# Nanobody designs against a DUF2203 domain-containing protein from Sulfurihydrogenibium

Target, DUF2203 domain-containing protein: MYKFFTVKEANAILPQIKVLVEEIAEKRDEIYYNIARYEELADSEEKTDKEDLEMMYAKSMVMMLESEIKEIIETIQNFGVLVKGIDPVIVDFPSKNDEEDIFLCWKEDEEEIMYWHGINEGFKGRKPISLLKNPPRRSFYNF

Starting nanobody, the first baseline, numbered sequentially from its first residue: QVQLQESGGGLVQPGGSLRLSCAASGTKHITFIMGWYRQAPGKERELVASILLLGITNYAESVEGRFTISRDNVKNTLYLQMNSLKPEDTAMYYCRDLNSGSWGQGTQVTVSS

A model of the two together, with the target as the first chain:
Amino acid sequence: MYKFFTVKEANAILPQIKVLVEEIAEKRDEIYYNIARYEELADSEEKTDKEDLEMMYAKSMVMMLESEIKEIIETIQNFGVLVKGIDPVIVDFPSKNDEEDIFLCWKEDEEEIMYWHGINEGFKGRKPISLLKNPPRRSFYNF
Amino acid sequence: QVQLQESGGGLVQPGGSLRLSCAASGTKHITFIMGWYRQAPGKERELVASILLLGITNYAESVEGRFTISRDNVKNTLYLQMNSLKPEDTAMYYCRDLNSGSWGQGTQVTVSS
């Protein structure tokens, strides 16, 4: 069952989505830090037992952080939206343009919902919301 | 450091499918982030898709919904399932270990009638 968002409805939930996306961004940065640390230690020709343990810890941190991001993605998607990546985070809100199914599209750090694209066009095909012809006045479920 | 070997390229009609493979060998490093890149003639190499160790993915806009990246951590193999191929997908495709920066040799994909 799909929910179709108006621009107003999408903007109304966007503050909650932004908090979750900020958590993803922080955990993504921690993943990159731990990968860099792992690579730094892995380049050493001779490793102590402490360095081996530190490498195992970095690997475990990366796996834990990725798992936590997966849980956050599920929480975001429970709003009836789609997460299309995590670097950058892109969130697509099912919507309508007249009779056509579209996505309202938000990218990490954008202030508000400003763009949309057709189902098959993706982020690169984004158009300003000013070009919407007959957006739905209220959300409804697609049966 | 890590050695990467691509396979599965070839000639395919528009709308067709191909599956690329990349075998990683010659190292005991963990490949935390793997990716597929492509380079069309006269263009710069661009990221097509990437995947983290536990399967979180990122896709270039031009392939989202049509391509699927996956990995088998037991076999140390990276895959790219390419569906609904278009002439603009024609390029040399490269596997990359993003944390070490190592590249494979590439495999050609040509989409033509």

Every structure and every outcome below was computed by a model, and none has been checked at the bench.

## Design 1: p.Phe32Leu, p.Gly55Asp

Two mutations were made. In the baseline, binder Phe32 in CDR1 lay against target Ile35, Tyr38, Lys59 and Val62. Binder Gly55 in CDR2 gave a backbone hydrogen bond to target Glu66.

p.Phe32Leu with p.Gly55Asp in the binder: likely a much poorer binder than the baseline, which was kept. The model found no dependable placement for the variant, so its new contacts could not be read. One possible reason is that leucine, smaller and not aromatic, filled the space beside Tyr38 less well.

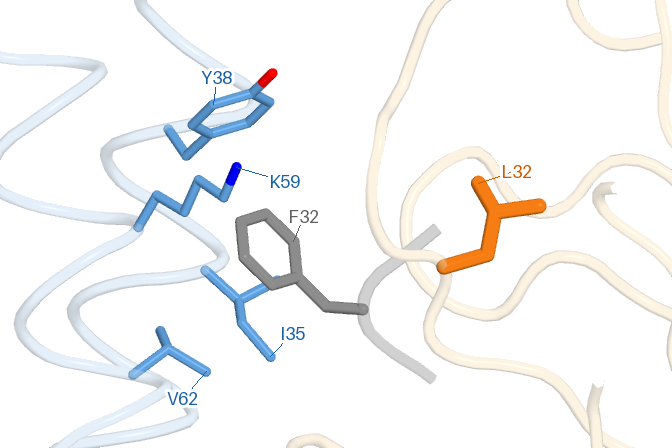
p.Phe32Leu laid onto the baseline's pose, with the old side chain in gray, the new one in orange and target residues Ile35, Tyr38, Lys59 and Val62 in blue. Each close-up shows one of several predicted models, with close polar atoms joined by dashes; the text follows the consensus of the predictions, so the two can differ.

## Design 2: p.Ile56Met, p.Asn58Gly

Both mutations fell in CDR2. Binder Ile56 touched target Glu66, Ile69, Lys70 and Ile86, and its backbone hydrogen-bonded to Glu66. Binder Asn58 used its side chain to hydrogen-bond to the backbone of target Ile86 and Asp87, and also rested against Asp87.

With p.Ile56Met and p.Asn58Gly in place, the binder appears to underperform the baseline by a wide margin, so neither was carried forward. No reliable interface was predicted. Glycine has no side chain with which to replace Asn58's hydrogen bonds, which may have contributed; the methionine was not tested apart from it.

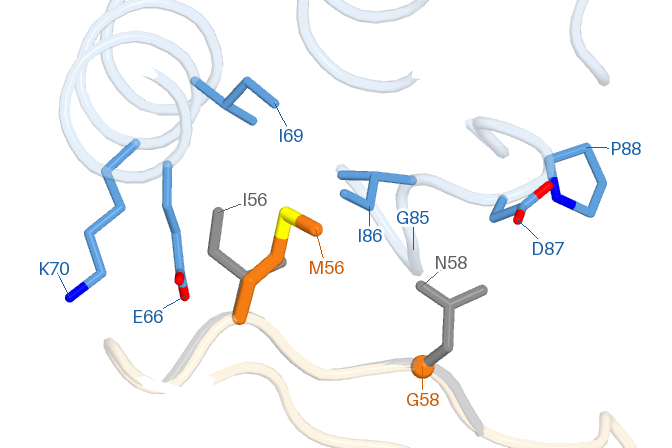
p.Ile56Met and p.Asn58Gly laid onto the baseline's pose, with target residues Glu66, Ile69, Lys70, Gly85, Ile86, Asp87 and Pro88.

## Design 3: p.Ile30Ala, p.Asn58Val

Binder Ile30 in CDR1 sat against target Tyr38 and Lys59. Binder Asn58 was again the residue hydrogen-bonded to the backbone of target Ile86 and Asp87.

The p.Ile30Ala, p.Asn58Val variant's affinity probably sinks far below the baseline, which stayed unchanged. The model gave no trustworthy contacts for either new residue. Valine's side chain is about as large as asparagine's but cannot hydrogen-bond, a plausible part of the loss, though the alanine may share in it.

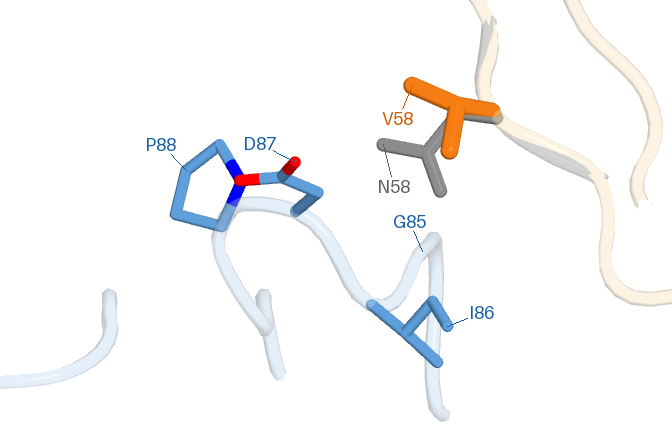
p.Asn58Val laid onto the baseline's pose, with target residues Gly85, Ile86, Asp87 and Pro88.

## Design 4: p.His29Arg, p.Leu53Ser, p.Ile56Arg, p.Ser100His

Four mutations were combined. Binder His29 in CDR1 and Ser100 in CDR3 each made only slight contact with target Glu39. In CDR2, binder Leu53 met target Met63 and gave a backbone hydrogen bond to Glu66, while Ile56 covered Glu66, Ile69, Lys70 and Ile86.

p.His29Arg, p.Leu53Ser, p.Ile56Arg and p.Ser100His in the binder: likely a far poorer binder than the baseline, and all four were dropped. The predicted complex was too uncertain to interpret. Two greasy CDR2 side chains had become polar or charged, which may have weakened the hold on Met63 and Ile69. The four effects cannot be separated.

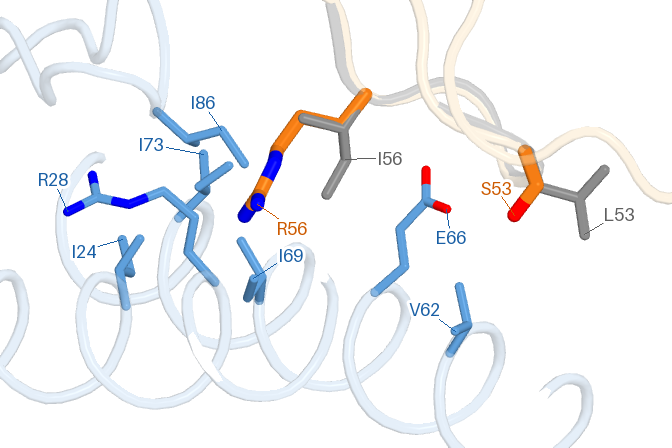
p.Leu53Ser and p.Ile56Arg laid onto the baseline's pose, with target residues Ile24, Arg28, Val62, Glu66, Ile69, Ile73 and Ile86.

## Design 5: p.Leu54Val, p.Ile56Phe

Binder Leu54 in CDR2 lay on target Met63 and Glu66, with backbone hydrogen bonds to Glu66 and Lys70. Its near neighbor Ile56 touched target Glu66, Ile69, Lys70 and Ile86.

With p.Leu54Val and p.Ile56Phe in place, the binder appears to fall well short of the baseline, which was retained. No settled arrangement emerged from the model. Both new residues were still hydrophobic, so size is the likelier issue: valine is shorter than leucine, and phenylalanine bulkier than isoleucine.

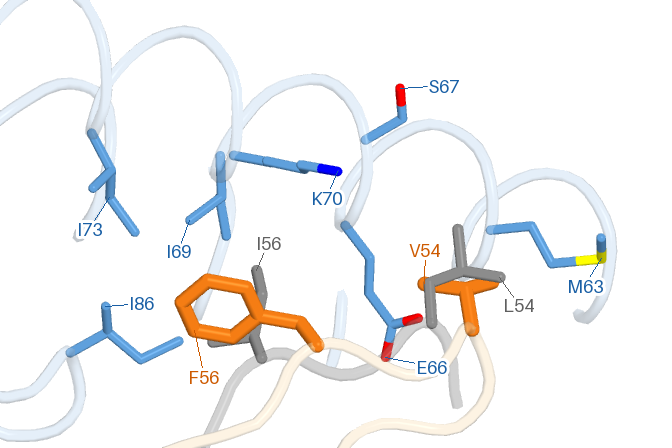
p.Leu54Val and p.Ile56Phe, with target residues Met63, Glu66, Ser67, Ile69, Lys70, Ile73 and Ile86.

## Design 6: p.Leu52Val, p.Asn58Asp, p.Asn99Ser, p.Ser100Met

Binder Leu52 in CDR2 rested on target Glu66, and Asn58 held the backbone of target Ile86 and Asp87. In CDR3, binder Asn99 hydrogen-bonded to target Glu39 and also touched Ile35, while Ser100 only grazed Glu39.

The affinity of the variant with p.Leu52Val, p.Asn58Asp, p.Asn99Ser and p.Ser100Met probably sinks far below the baseline. None of the four was kept, and the model offered no usable contacts. Aspartate at position 58 would have put a negative charge next to target Asp87, a possible source of repulsion.

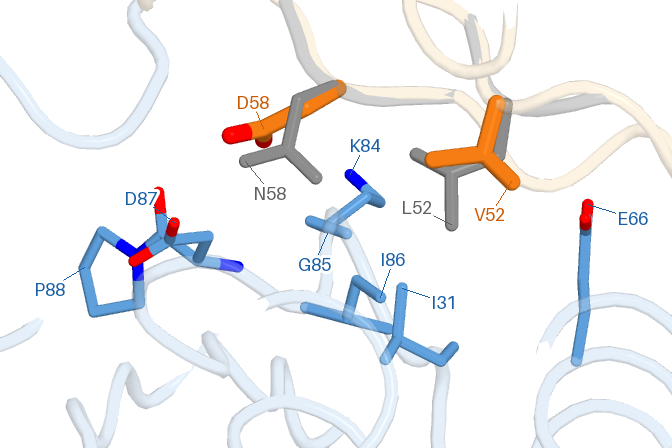
p.Leu52Val and p.Asn58Asp laid onto the baseline's pose, with target residues Ile31, Glu66, Lys84, Gly85, Ile86, Asp87 and Pro88.

## Design 7: p.Phe32Ile, p.Ile33Val, p.Leu52Val, p.Ile56Asn

In CDR1, binder Phe32 covered target Ile35, Tyr38, Lys59 and Val62, and Ile33 met target Tyr32 and Ile35. In CDR2, binder Leu52 lay on target Glu66, and Ile56 spanned Glu66, Ile69, Lys70 and Ile86.

p.Phe32Ile, p.Ile33Val, p.Leu52Val and p.Ile56Asn in the binder: likely a much poorer binder than the baseline, which stood. The variant's position on the target could not be predicted with confidence. Three hydrophobic side chains had shrunk and a fourth had become polar, so greasy contact was probably lost overall.

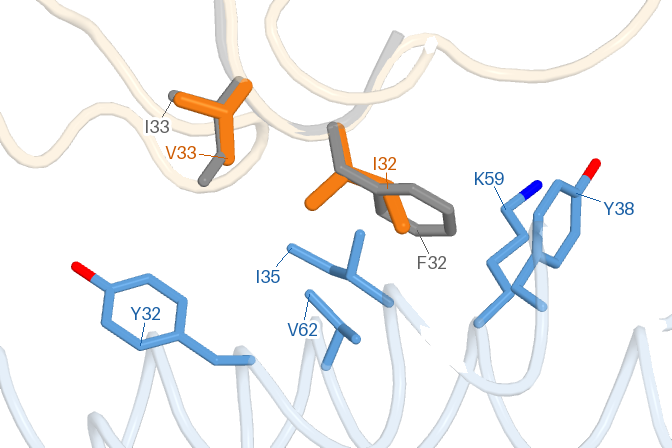
p.Phe32Ile and p.Ile33Val laid onto the baseline's pose, with target residues Tyr32, Ile35, Tyr38, Lys59 and Val62.

## Design 8: p.Leu52Asn, p.Gly55Lys, p.Ile56Phe, p.Thr57Val

All four mutations were in CDR2. Binder Leu52 lay on target Glu66, and Gly55 gave Glu66 a backbone hydrogen bond. Ile56 did the same while touching Ile69, Lys70 and Ile86. Thr57 had only a faint contact with target Gly85.

With p.Leu52Asn, p.Gly55Lys, p.Ile56Phe and p.Thr57Val in place, the binder appears to do far worse than the baseline, and the loop was left as it had been. No contacts could be assigned reliably. Lysine and phenylalanine both added bulk to a closely engaged loop, which may have disturbed it.

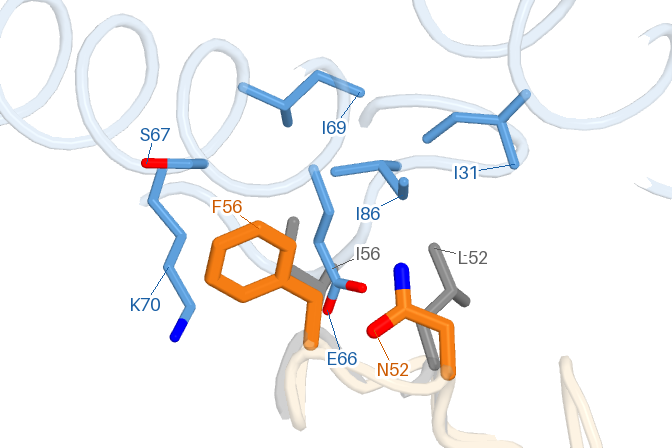
p.Leu52Asn and p.Ile56Phe laid onto the baseline's pose, with target residues Ile31, Glu66, Ser67, Ile69, Lys70 and Ile86.

## Design 9: p.Ile33Ser, p.Ile56Val

Binder Ile33 in CDR1 touched target Tyr32 and Ile35. Binder Ile56 in CDR2 touched target Glu66, Ile69, Lys70 and Ile86, with its backbone hydrogen-bonded to Glu66.

The p.Ile33Ser, p.Ile56Val variant's affinity probably drops far below the baseline, so both mutations were discarded. The model again left the interface unresolved. Serine is small and polar, a poor substitute for isoleucine beside target Ile35; the milder valine change may or may not have added to the loss.

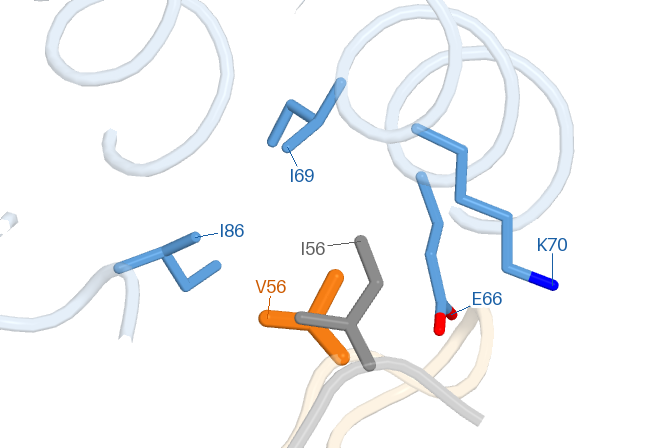
p.Ile56Val laid onto the baseline's pose, with target residues Glu66, Ile69, Lys70 and Ile86.

## Design 10: p.His29Leu, p.Ile30Leu, p.Asn99Glu, p.Ser100Thr

Binder His29 and Ser100 each had a marginal contact with target Glu39. Binder Ile30 sat on target Tyr38 and Lys59, and binder Asn99 hydrogen-bonded to Glu39 and touched Ile35.

p.His29Leu, p.Ile30Leu, p.Asn99Glu and p.Ser100Thr in the binder: likely a far weaker binder than the baseline, which carried on unaltered. No firm binding mode was predicted. Glutamate at position 99 would have brought a second negative charge up to target Glu39, where repulsion is likely.

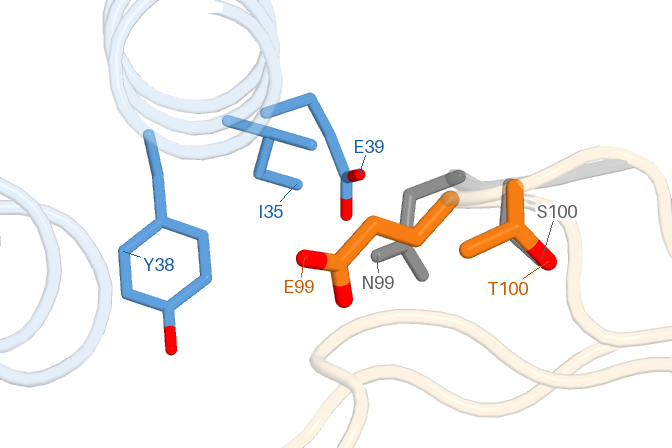
p.Asn99Glu and p.Ser100Thr laid onto the baseline's pose, with target residues Ile35, Tyr38 and Glu39.

## Design 11: p.Leu52Phe, p.Ile56Ser, p.Asn58Asp, p.Ser100Thr

Binder Leu52 lay on target Glu66, and Ile56 covered target Glu66, Ile69, Lys70 and Ile86. Binder Asn58 hydrogen-bonded to the backbone of Ile86 and Asp87, and Ser100 lightly met Glu39.

With p.Leu52Phe, p.Ile56Ser, p.Asn58Asp and p.Ser100Thr in place, the binder appears to trail the baseline badly, and none was adopted. The new side chains had no dependable predicted partners. Small, polar serine probably could not replace isoleucine's greasy contact with target Ile69 and Ile86.

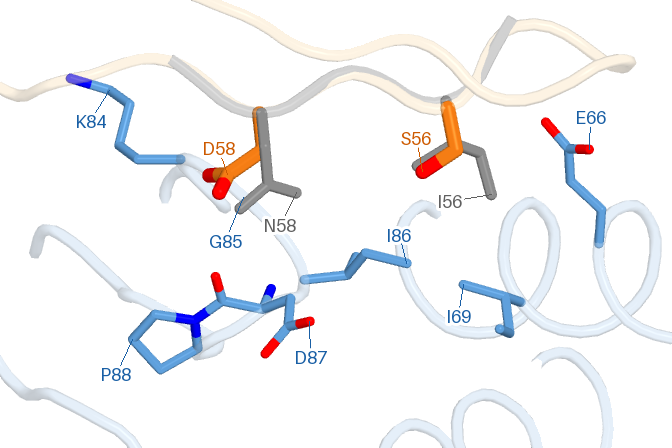
p.Ile56Ser and p.Asn58Asp laid onto the baseline's pose, with target residues Glu66, Ile69, Lys84, Gly85, Ile86, Asp87 and Pro88.

## Design 12: p.Phe32Trp, p.Leu52Ile, p.Leu53Ile, p.Gly55Asn

Binder Phe32 filled the area around target Ile35, Tyr38, Lys59 and Val62. Binder Leu52 lay on target Glu66, Leu53 touched Met63, and the backbones of Leu53 and Gly55 hydrogen-bonded to Glu66.

The affinity of the variant with p.Phe32Trp, p.Leu52Ile, p.Leu53Ile and p.Gly55Asn probably sinks well below the baseline, which was kept. The model could not place it confidently. Tryptophan preserved the aromatic character at position 32 but is larger than phenylalanine, and that extra size may not have been accommodated.

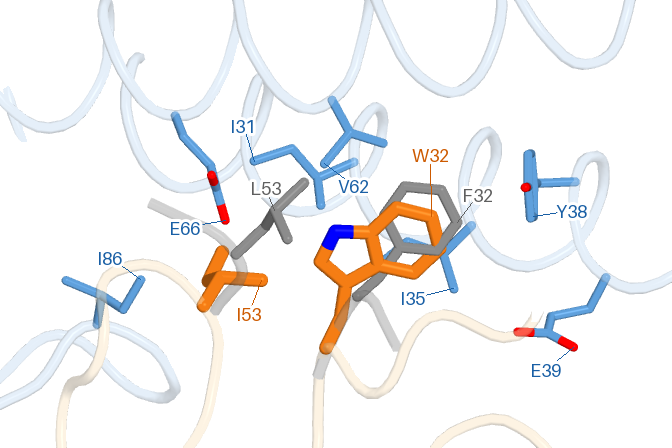
p.Phe32Trp and p.Leu53Ile, with target residues Ile31, Ile35, Tyr38, Glu39, Val62, Glu66 and Ile86.

## Design 13: p.Ile30Thr, p.Asn99Gly

Binder Ile30 in CDR1 rested on target Tyr38 and Lys59 through hydrophobic contact alone. Binder Asn99 in CDR3 hydrogen-bonded to target Glu39 and touched Ile35.

p.Ile30Thr with p.Asn99Gly in the binder: likely a much better binder than the baseline, and both mutations entered the new one. Thr30 stayed against Tyr38 and Lys59, and its side chain now hydrogen-bonded to both, with a further backbone hydrogen bond to Tyr38. Gly99 kept only traces of contact with Ile35 and Glu39. Elsewhere, binder His29 now met Tyr38, and Leu54 reached Ser67. Threonine's polar group plausibly helped, but the two mutations were never separated.

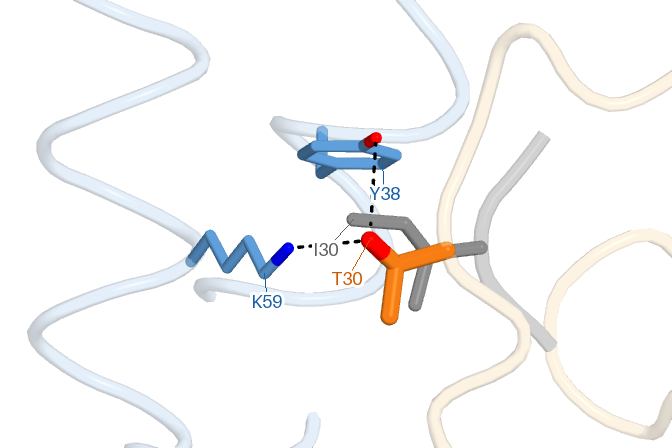
p.Ile30Thr, with target residues Tyr38 and Lys59.

## Design 14: p.Leu54Asn, p.Gly99Tyr

This design started from the new baseline. Binder Leu54 touched target Met63, Glu66 and Ser67, with backbone hydrogen bonds to Glu66 and Lys70. Binder Gly99 was only just in contact with target Ile35 and Glu39.

With p.Leu54Asn and p.Gly99Tyr in place, the binder appears to underperform the baseline heavily, so Leu54 and Gly99 remained. The predicted interface was no longer well defined. Asparagine is polar where leucine had offered a greasy surface to Met63, and that may have hurt; the large tyrosine could equally be responsible.

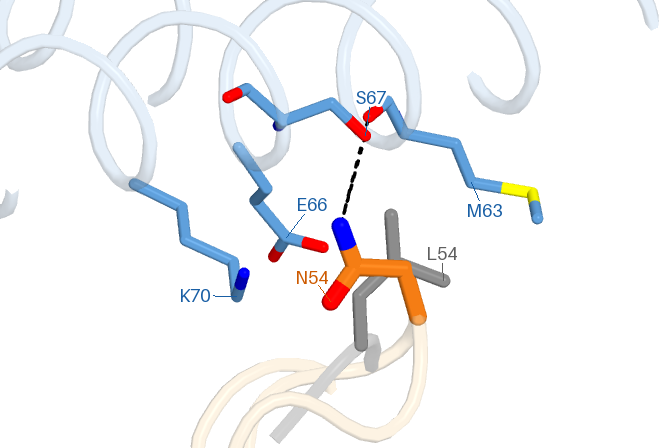
p.Leu54Asn, with target residues Met63, Glu66, Ser67 and Lys70.

## Design 15: p.Lys28Asp, p.His29Arg, p.Ile33Leu, p.Ile56Leu

Binder Lys28 had no lasting contact with the target. Binder His29 lay on target Tyr38 and hydrogen-bonded to Glu39, and Ile33 was by now only lightly in touch with Ile35. Binder Ile56 still covered target Glu66, Ile69, Lys70 and Ile86.

The affinity of the variant with p.Lys28Asp, p.His29Arg, p.Ile33Leu and p.Ile56Leu probably rises above the baseline, and all four were carried forward. Arg29 formed salt bridges with target Glu39 and Asp43, touched Ala42 and hydrogen-bonded to its backbone. Leu56 kept its contacts except the one with Ile86, Leu33 remained peripheral, Asp28 touched nothing steadily, and Leu54 lost Ser67. Arginine's positive charge facing two acidic residues is the likeliest gain, though it was not isolated.

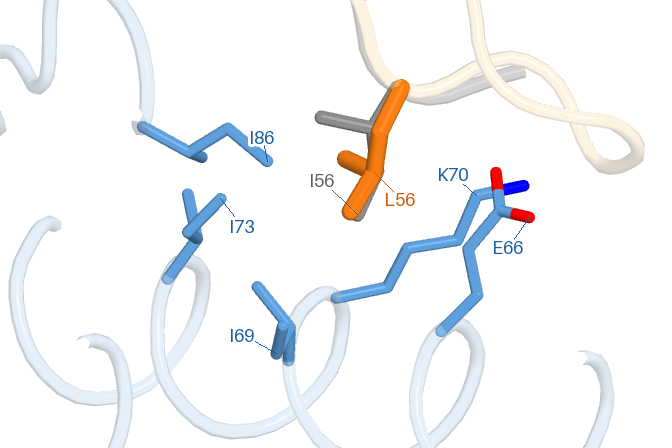
p.Ile56Leu, with target residues Glu66, Ile69, Lys70, Ile73 and Ile86.

## Final design

The best predicted binder was Design 15, which combined p.Lys28Asp, p.His29Arg, p.Ile30Thr, p.Ile33Leu, p.Ile56Leu and p.Asn99Gly. It was ranked far above the starting nanobody, with a confidently predicted interface.

Final sequence: QVQLQESGGGLVQPGGSLRLSCAASGTDRTTFLMGWYRQAPGKERELVASILLLGLTNYAESVEGRFTISRDNVKNTLYLQMNSLKPEDTAMYYCRDLGSGSWGQGTQVTVSS

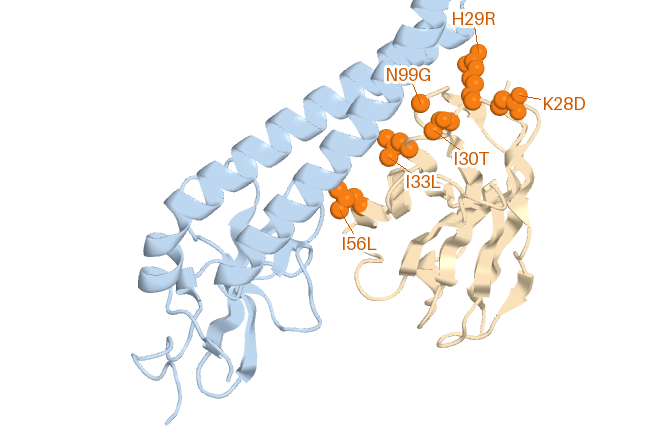
The whole final complex, with the target in pale blue, the binder in pale orange and the side chains that differ from the start as orange spheres.

## What this target wants from a binder

The predictions favor a binder whose CDR1 meets the target's acidic and aromatic patch. A positive side chain at position 29 suited target Glu39 and Asp43, although arginine also appeared in a failed combination. At position 30, a small residue able to hydrogen-bond suited Tyr38 and Lys59, whereas alanine and leucine appeared only in designs that lost. Phenylalanine looked best at position 32, since leucine, isoleucine and tryptophan all featured in failures.

In CDR2, the predictions favor leucine at positions 52, 53 and 54, set against Ile31, Met63 and Glu66, and glycine at 55. Position 56 appears to want a mid-sized greasy side chain: leucine was accepted, while polar, charged and bulkier aromatic replacements came only with losses. Asparagine at 58 is worth keeping for its hydrogen bonds to the backbone of Ile86 and Asp87. Framework Glu64, in a salt bridge with target Lys84, and Glu61, beside Phe123 and Lys124, were never varied.

Negative charge near target Glu39 or Asp87 is best avoided. Binder Asp97 still sits close to Glu39 in the final design and may be a remaining weak point. At position 99, glycine was tolerated, while serine, glutamate and tyrosine appeared only in losing designs. Because every design changed at least two residues, these lessons about single positions remain tentative.